# Mutating a nanobody against a transcriptional regulator

The target is a transcriptional regulator, possibly a single domain of it: MGGLMHSTTTAFTHRGYLLNCAPARASDGSFQPYVVISRSSDGELVANRFFPSDLHFNDEDSAIAHARDWAVRWIDASSLTI

The starting nanobody (VHH), numbered sequentially rather than by an antibody scheme: QVQLQESGGGLVQPGGSLRLSCAASGDTSGINVMGWYRQAPGHQRELVAVKFGEDFIKYTESVKGRFTISRDNARKMVYLQMNSLKPEDTAVYYCNAGRARNGLVIEREYLYWGQGTQVTVSS

Co-folded model of the target and the binder:
């Protein structure tokens, strides 16, 4: 079905945080995952995650998913340790 | 502590160029993340460019190919070269710098911000 045509979505919300998962683009055209986490209410920057420099994906959606999955887990772990 | 001070903003016509500078002072040892953010009136602050170590540079899509982030360690300077400027680039530009640990920068403890410099692109 055509629902995948909007797979270029790079921003998500999770538990009051905004996750900007737009990847970096390497010179060979591959995608490096990257995420900026901010608070949805005021946009205040909370954290950045720079993944290992040799972690590259051939397609953009895979890099986005990798960064998003990490950020969701990180937020959940931080909330649980309270 | 690290203090950052931006300069180089101003008024420029569409298609013009500016170079923003960010002077770092204080204890700059271990700084391995540097970046530029911008905020236009009525908008949240957004990433423009970030550099981590030697190997990682990311630009937001709207500036890719037009803006270049660089660092001069000897002068304790961070630069943003801005070419082919457009009206939508109008904003206050903020330098930041920090120390990533295992690739993670938590803003509250390890990230420092400048006061901002205004860039206005208008005919």
């Amino acid at each position: 079905m055509g629902g995948l045509m909007h797979s270029t979505t790079t921003a998500f919300t999770h538990r009051g945080y905004l996750l900007n998962c737009a990847p970096a683009r390497a010179s060979d055209g591959s995608f490096q995952p990257y995420v900026v986490i901010s608070r949805s209410s005021d946009g205040e920057l909370v954290a950045n995650r720079f993944f290992p420099s040799d972690l590259h994906f051939n397609d953009e959606d895979s890099a986005i998913a990798h960064a998003r999955d990490w950020a969701v887990r990180w937020i959940d772990a931080s909330s649980l340790t309270i | 502590q690290v203090q950052l001070q931006e300069s180089g903003g101003g008024l420029v016509q569409p298609g013009g160029s500016l170079r923003l500078s960010c002077a770092a002072s204080g204890d700059t040892s271990g700084i391995n993340v540097m970046g530029w953010y911008r905020q236009a009136p009525g908008h949240q602050r957004e990433l423009v460019a970030v550099k981590f170590g030697e190997d990682f540079i990311k630009y937001t899509e709207s500036v890719k190919g037009r803006f270049t982030i660089s660092r001069d360690n000897a002068r304790k300077m961070v630069y943003l070269q801005m070419n082919s400027l457009k009206p939508e680039d109008t904003a206050v530009y903020y330098c930041n710098a920090g120390r990533a640990r295992n690739g993670l920068v938590i803003e509250r403890e390890y990230l420092y911000w400048g006061q901002g410099t205004q860039v206005t692109v208008s005919s």

All structures and binding outcomes described here come from computation, not from experiment.

## 1. G103L/L104I

After G103L/L104I, the binder is predicted to bind far more loosely. In the starting design, Gly103 of CDR3 forms a backbone hydrogen bond with target Phe50, and binder Leu104 rests against the target's helical Trp74. The mutant cannot be placed reliably on the target, so its contacts do not show which mutation is responsible. The starting design remains the running best.

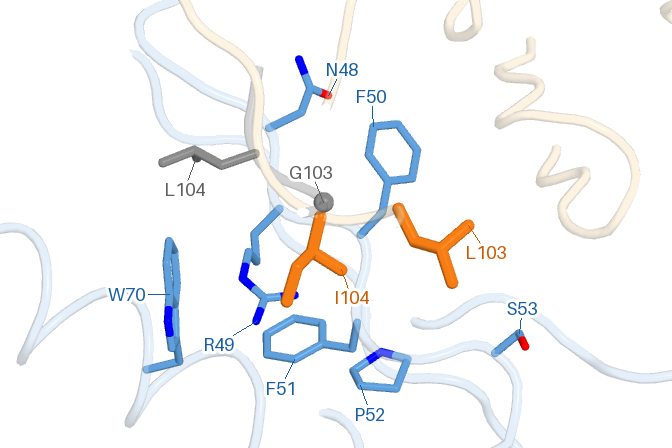
G103L/L104I overlaid on the earlier pose, with old side chains in gray, new ones in orange, and target residues including Arg49, Phe50 and Trp70 in blue. Here and below, any dashes link polar atoms that lie close in one sampled model; the description keeps to bonds found in a majority of the models.

## 2. F56A/G103P/E107M

The F56A/G103P/E107M mutant is classed as strongly affinity-reducing in the prediction, and it has no dependable binding mode. Alanine removes the CDR2 ring that lies against target Ala24, Gln32, Tyr34 and Phe50. Proline restricts the binder backbone where it pairs with target Phe50, while methionine removes a negative charge near target Glu44. The first two are plausible liabilities, but none is tested alone.

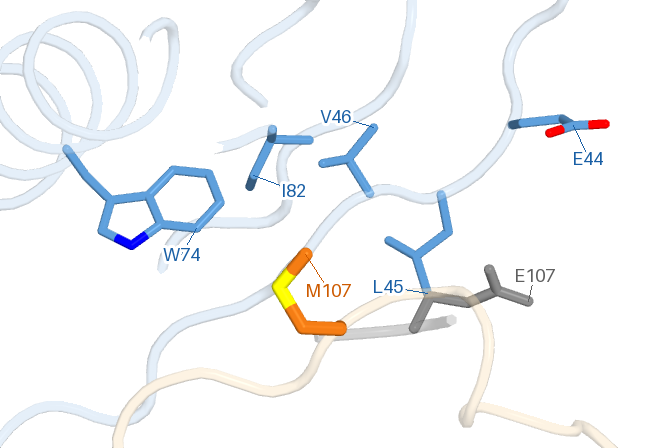
E107M with target Glu44, Leu45, Val46 and Trp74.

## 3. I57L/K58I/I106V

The I57L/K58I/I106V variant's predicted grip on the target is looser than before. In the running best, Ile57 only grazes target Ala24, Lys58 lies along target Ala22, Pro23, Ala24 and Tyr34, and Ile106 meets target Trp74. Shorter side chains at 58 and 106 may cover these surfaces less well, although the mutant's placement is too uncertain to confirm this.

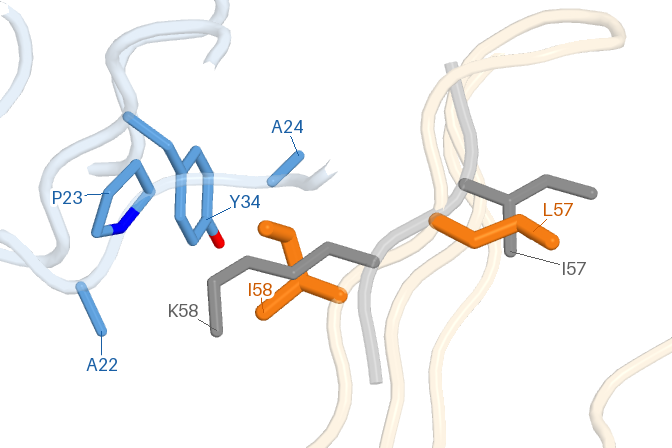
I57L and K58I with target Ala22, Pro23, Ala24 and Tyr34.

## 4. D55Q/F56V

Grafting D55Q/F56V onto the running best greatly loosens its modelled grip, and no reliable complex emerges. Binder Asp55 makes only marginal contact with target Ser53, whereas binder Phe56 spans the patch around target Tyr34 and Phe50. Valine is hydrophobic but lacks the reach and flat face of a ring, which makes it the likelier cause.

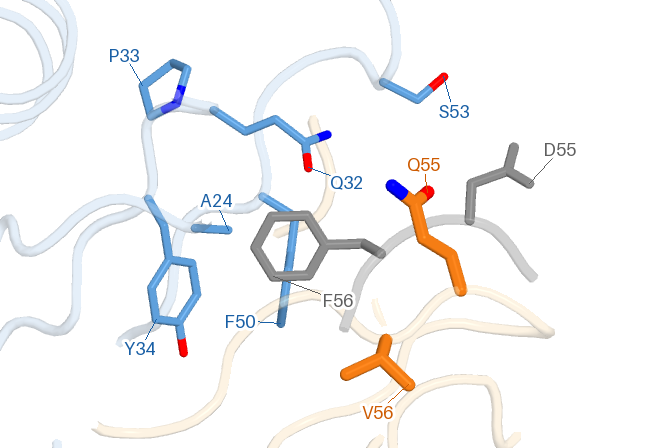
D55Q/F56V overlaid on the earlier pose, with target Gln32, Tyr34, Phe50 and Ser53.

## 5. K58I/G103T

The K58I/G103T mutant looks like a large step backward in predicted binding. Both new residues branch close to the backbone. One replaces the flexible lysine beside target Pro23 and Tyr34, and the other replaces the glycine bonded to target Phe50. Either site might accommodate that shape poorly, but there is no trustworthy model of the complex to check.

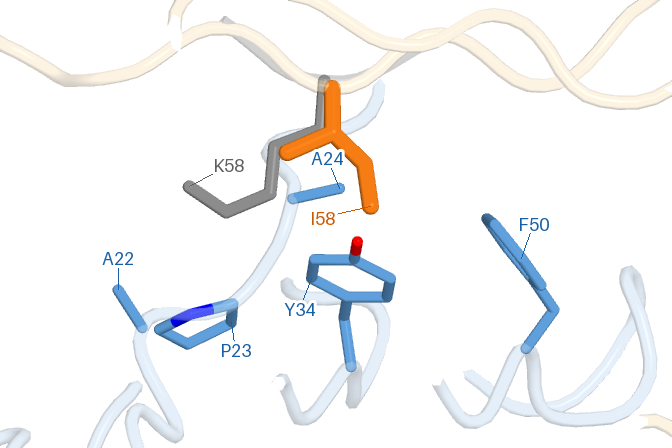
K58I overlaid on the earlier pose, with target Ala22, Pro23, Ala24 and Tyr34.

## 6. V50Y/K58Y

Computed affinity for the target after V50Y/K58Y is reduced. Binder Val50 sits against target Tyr34 and Phe50, and binder Lys58 also touches that tyrosine. Introducing two large rings around the same target residue may crowd the site. The new contacts cannot be assigned with confidence, so the result does not rule out either ring individually.

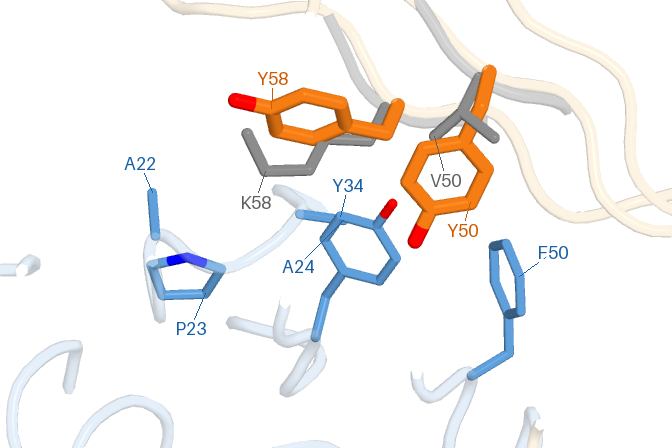
V50Y/K58Y overlaid on the earlier pose, with target Pro23, Ala24, Tyr34 and Phe50.

## 7. D55N/F56N/L104Q

After D55N/F56N/L104Q, the binder is expected to bind much more weakly, and its position on the target is unresolved. Besides neutralizing the peripheral Asp55, the mutations put polar amides in place of binder Phe56 and Leu104, which both face aromatic target residues. Amides are costly to bury without hydrogen-bond partners, which may account for the loss.

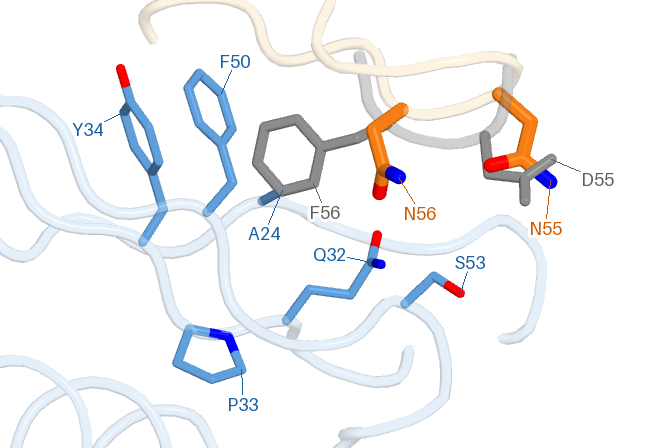
D55N and F56N overlaid on the earlier pose, with target Gln32, Tyr34, Phe50 and Ser53.

## 8. F52V/F56R

The prediction classes F52V/F56R as affinity-reducing. Binder Phe52 and Phe56 both contact target Phe50 in the running best, and the mutant loses both rings. Arginine keeps some length and a planar end group, but its charge probably suits this largely nonpolar patch poorly. No well-defined complex is available to separate the two effects.

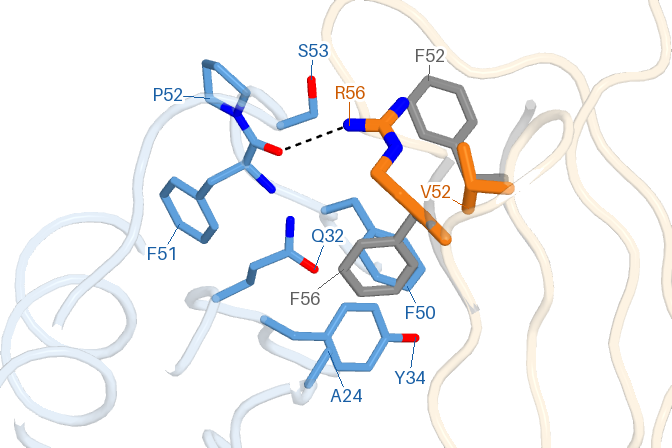
F52V/F56R with target Ala24, Gln32, Tyr34 and Phe50.

## 9. F52S/D55T

The F52S/D55T variant's modelled grip is about the same as before. Binder Ser52 still touches target Phe50, while Thr55 gives up the faint contact that aspartate makes with target Ser53. Unless the two mutations offset each other, position 52 does not need a ring and position 55 does not need a charge. The starting design stays the running best.

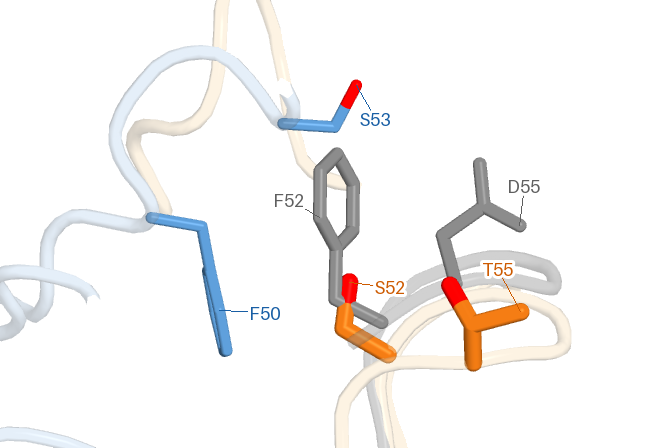
F52S/D55T with target Phe50 and Ser53.

## 10. F52V/I106T

Introducing F52V/I106T into the running best loosens its predicted grip and leaves the binding mode uncertain. Threonine places a hydroxyl where binder Ile106 offers hydrocarbon to target Trp74. Because mutant 9 tolerates a small residue at 52, the polar change at 106 is the more natural suspect, though valine need not behave like serine.

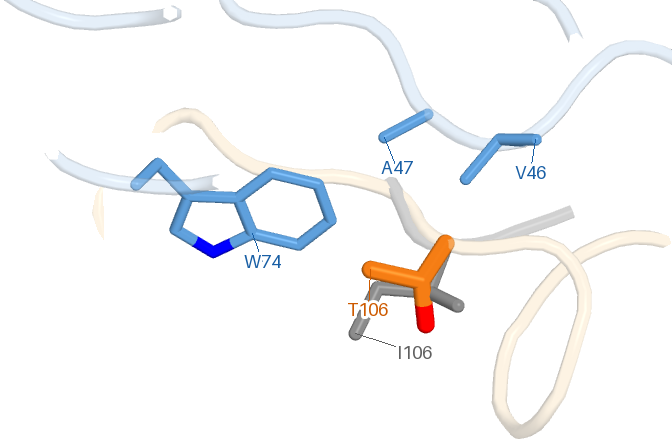
I106T with target Val46, Ala47 and Trp74.

## 11. K58F/E107I

The K58F/E107I mutant looks like a large improvement in predicted binding. Binder Phe58 meets the same target residues as the lysine (Ala22, Pro23, Ala24 and Tyr34), but with a broad, uncharged ring. Binder Ile107 keeps the backbone hydrogen bond to target Val46 and the contacts with Leu45 and Val46. It also reaches target Ala47 and removes the like-charge pairing with target Glu44.

Elsewhere, binder Tyr37 gains contact with target Leu45, and binder Arg108 comes near the similarly charged target Arg39. Better nonpolar matching at both mutated sites is a reasonable explanation, although their contributions cannot be separated. This mutant becomes the running best.

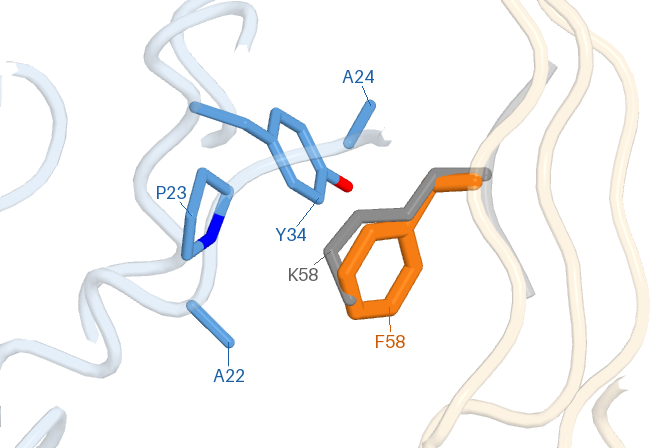
K58F with target Ala22, Pro23, Ala24 and Tyr34.

## 12. F56P/R108E

Predicted affinity after F56P/R108E is sharply reduced, with no credible placement on the target. Reversing the charge at binder position 108 could in principle relieve repulsion from target Arg39. Proline, however, removes the Phe56 ring and constrains the CDR2 backbone. The result resembles earlier losses involving Phe56 and says little about the charge reversal itself.

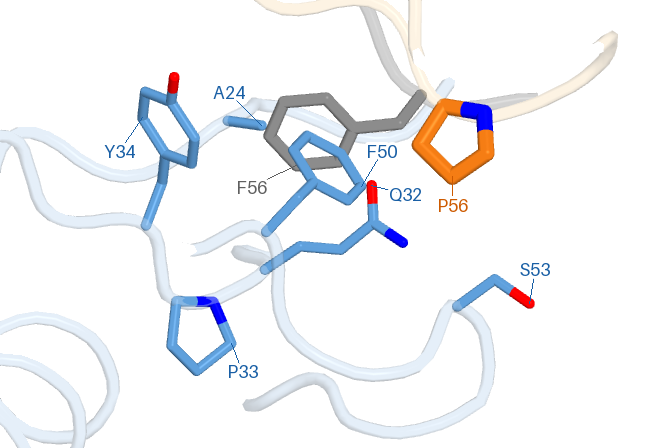
F56P with target Ala24, Gln32, Tyr34 and Phe50.

## 13. F52K/F56V/L104I

After F52K/F56V/L104I, the binder is predicted to hold the target far more loosely. The mutations remove both CDR2 rings that meet target Phe50 and reshape binder Leu104, which in the current running best touches target Arg49, Trp70 and Trp74. The new contacts are undetermined, but F56V also accompanies the large loss in mutant 4. Mutant 11 remains the running best.

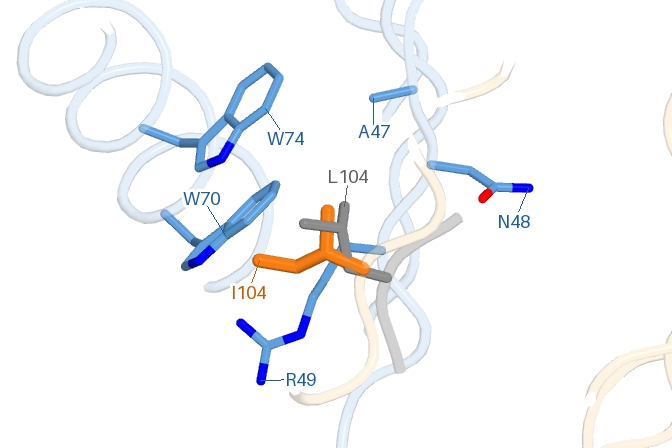
L104I with target Arg49, Trp70 and Trp74.

## 14. F52K/L104I/Y110Q

The F52K/L104I/Y110Q mutant is computed to be affinity-enhancing. Binder Lys52 maintains contact with target Phe50, perhaps through its hydrocarbon stem, and Ile104 retains only target Trp70. Binder position 110 has no persistent contact before or after. A new salt bridge between binder Arg108 and target Glu44 may contribute to the gain.

All three mutations enter the running best. Since mutant 13 shares F52K and L104I, the comparison points to F56V as its main liability, with the caveat that Y110Q also differs.

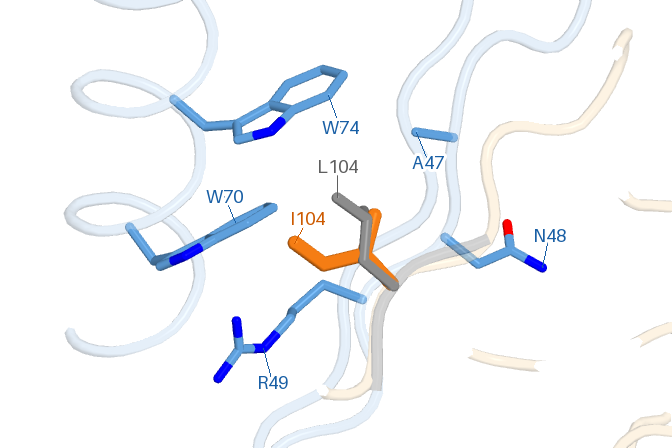
L104I with target Ala47, Asn48, Arg49, Trp70 and Trp74.

## 15. T28I/L111S

The T28I/L111S variant's predicted grip is much tighter than before. Neither binder position 28 in CDR1 nor 111 in CDR3 touches the target consistently, with either the old or the new side chain. The contacts therefore do not explain the gain, and an indirect effect on loop shape is only a conjecture. Both mutations are carried forward.

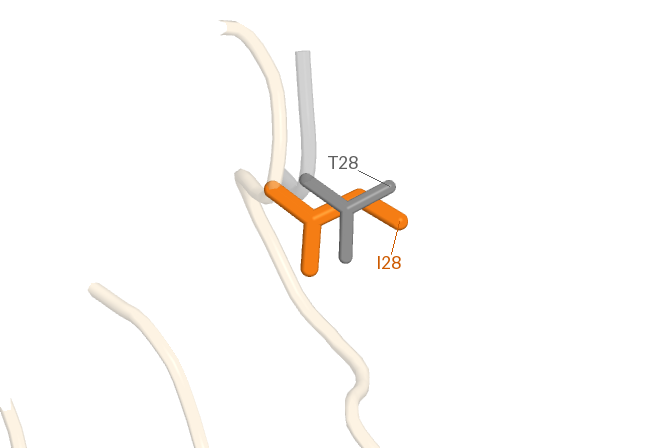
T28I, with no target residue near enough to be drawn.

## 16. V50W/F56V

Adding V50W/F56V to the running best severely weakens its modelled grip, and the complex is no longer well defined. Both binder positions face target Tyr34 and Phe50. A large ring at 50 evidently does not make up for the one removed at 56, and it may add crowding, as suggested for tyrosine in mutant 6. Neither mutation is kept.

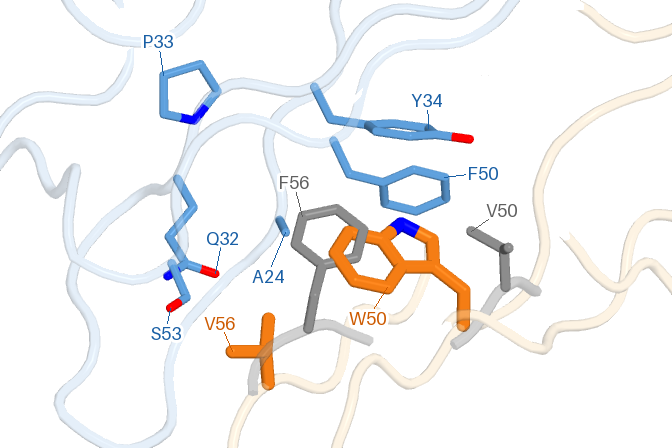
V50W/F56V with target Ala24, Gln32, Tyr34 and Phe50.

## 17. F56Y/G103L/I106V

The F56Y/G103L/I106V mutant looks like a major setback in predicted binding. Binder Tyr56 preserves the ring's contacts and adds a hydrogen bond to the backbone of target Pro33. Binder Leu103 keeps the backbone bond to target Phe50 and now lies against target Phe50, Phe51 and Pro52. Binder Asp55 trades a backbone hydrogen bond with target Gln32 for a bond to target Ser53.

Binder Val106, however, only skims target Val46, Ala47 and Trp74, whereas isoleucine sits firmly against the tryptophan. That loss is consistent with mutants 3 and 10, although strain at 56 or 103 remains possible. The added contacts do not translate into a better prediction, and the running best is unchanged.

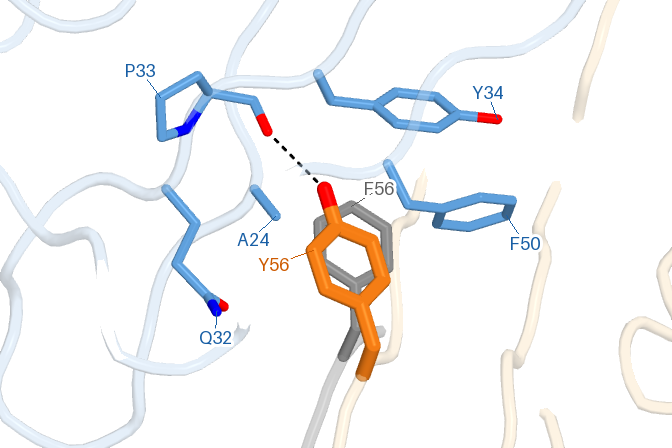
F56Y with target Ala24, Gln32, Pro33, Tyr34 and Phe50.

## 18. V33G/I107S

Expected affinity after V33G/I107S is greatly reduced. Glycine at binder position 33 leaves only a trace of the valine's contact with target Phe50. Binder Ser107 still touches target Leu45 and Val46, keeps the backbone pairing and adds a hydrogen bond to the Leu45 backbone, but it no longer reaches target Ala47.

Binder Ile104 gains contact with target Arg49, while binder Tyr37 and Asp55 lose their hydrogen bonds to target Asn48 and Gln32, respectively. The lost bonds and nonpolar surface probably outweigh the additions, and the mutations are not kept.

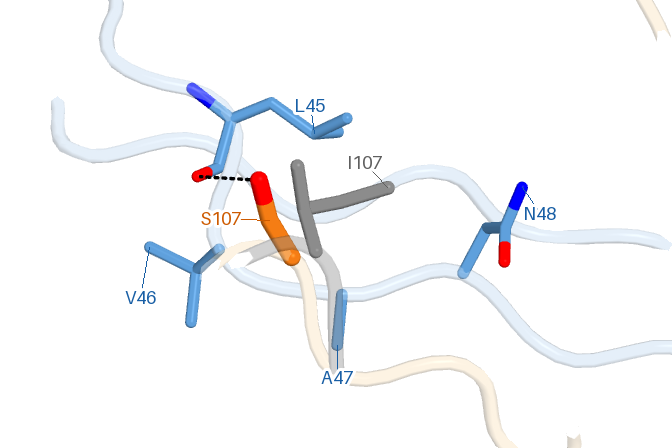
I107S with target Leu45, Val46, Ala47 and Asn48.

## Final design and target preferences

The best design overall is mutant 15, which carries T28I/F52K/K58F/L104I/E107I/Y110Q/L111S. It is predicted to bind far better than the starting nanobody, and its interface is modelled with confidence.

Final sequence: QVQLQESGGGLVQPGGSLRLSCAASGDISGINVMGWYRQAPGHQRELVAVKKGEDFIFYTESVKGRFTISRDNARKMVYLQMNSLKPEDTAVYYCNAGRARNGIVIIREQSYWGQGTQVTVSS

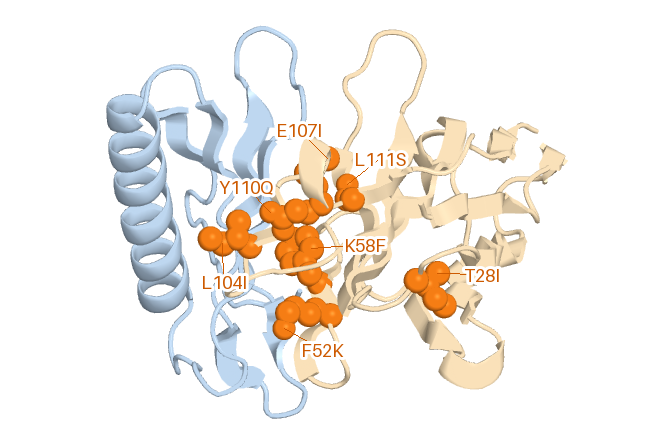
The whole final complex, with the target in pale blue, the binder in pale orange and the side chains that differ from the start as orange spheres.

The predictions favor a binder that covers two largely nonpolar regions of the target. The first comprises target Ala22 to Ala24, Tyr34 and Phe50. Here the favored binder residues are phenylalanine at 56 and 58, supported by the aliphatic Val33, Leu47 and Val50. Every mutant that replaces Phe56 fares worse, although each carries other mutations too. Binder position 52 appears more permissive, with serine and lysine both keeping contact with target Phe50.

The second region runs from target Leu45 to Phe50 and includes the helical Trp70 and Trp74. Binder Gly103, Val105 and Ile107 pair backbone to backbone with target Phe50, Asn48 and Val46, respectively. Along this stretch of the binder, the predictions favor leucine or isoleucine at 104 and isoleucine at 106 against the tryptophans. They also favor a nonpolar isoleucine at 107, with Arg108 available to pair with target Glu44. Ile28 and Ser111 are worth retaining as a pair, even though no direct contact explains their benefit.

With the caution that all mutations are assessed in combination, the predictions argue against replacing binder Phe56 or Gly103, placing large rings at 50, or putting an acidic residue at 107 beside target Glu44. They also disfavor smaller or more polar side chains in place of binder Val33, Ile106 and Ile107, even when the change brings a new hydrogen bond.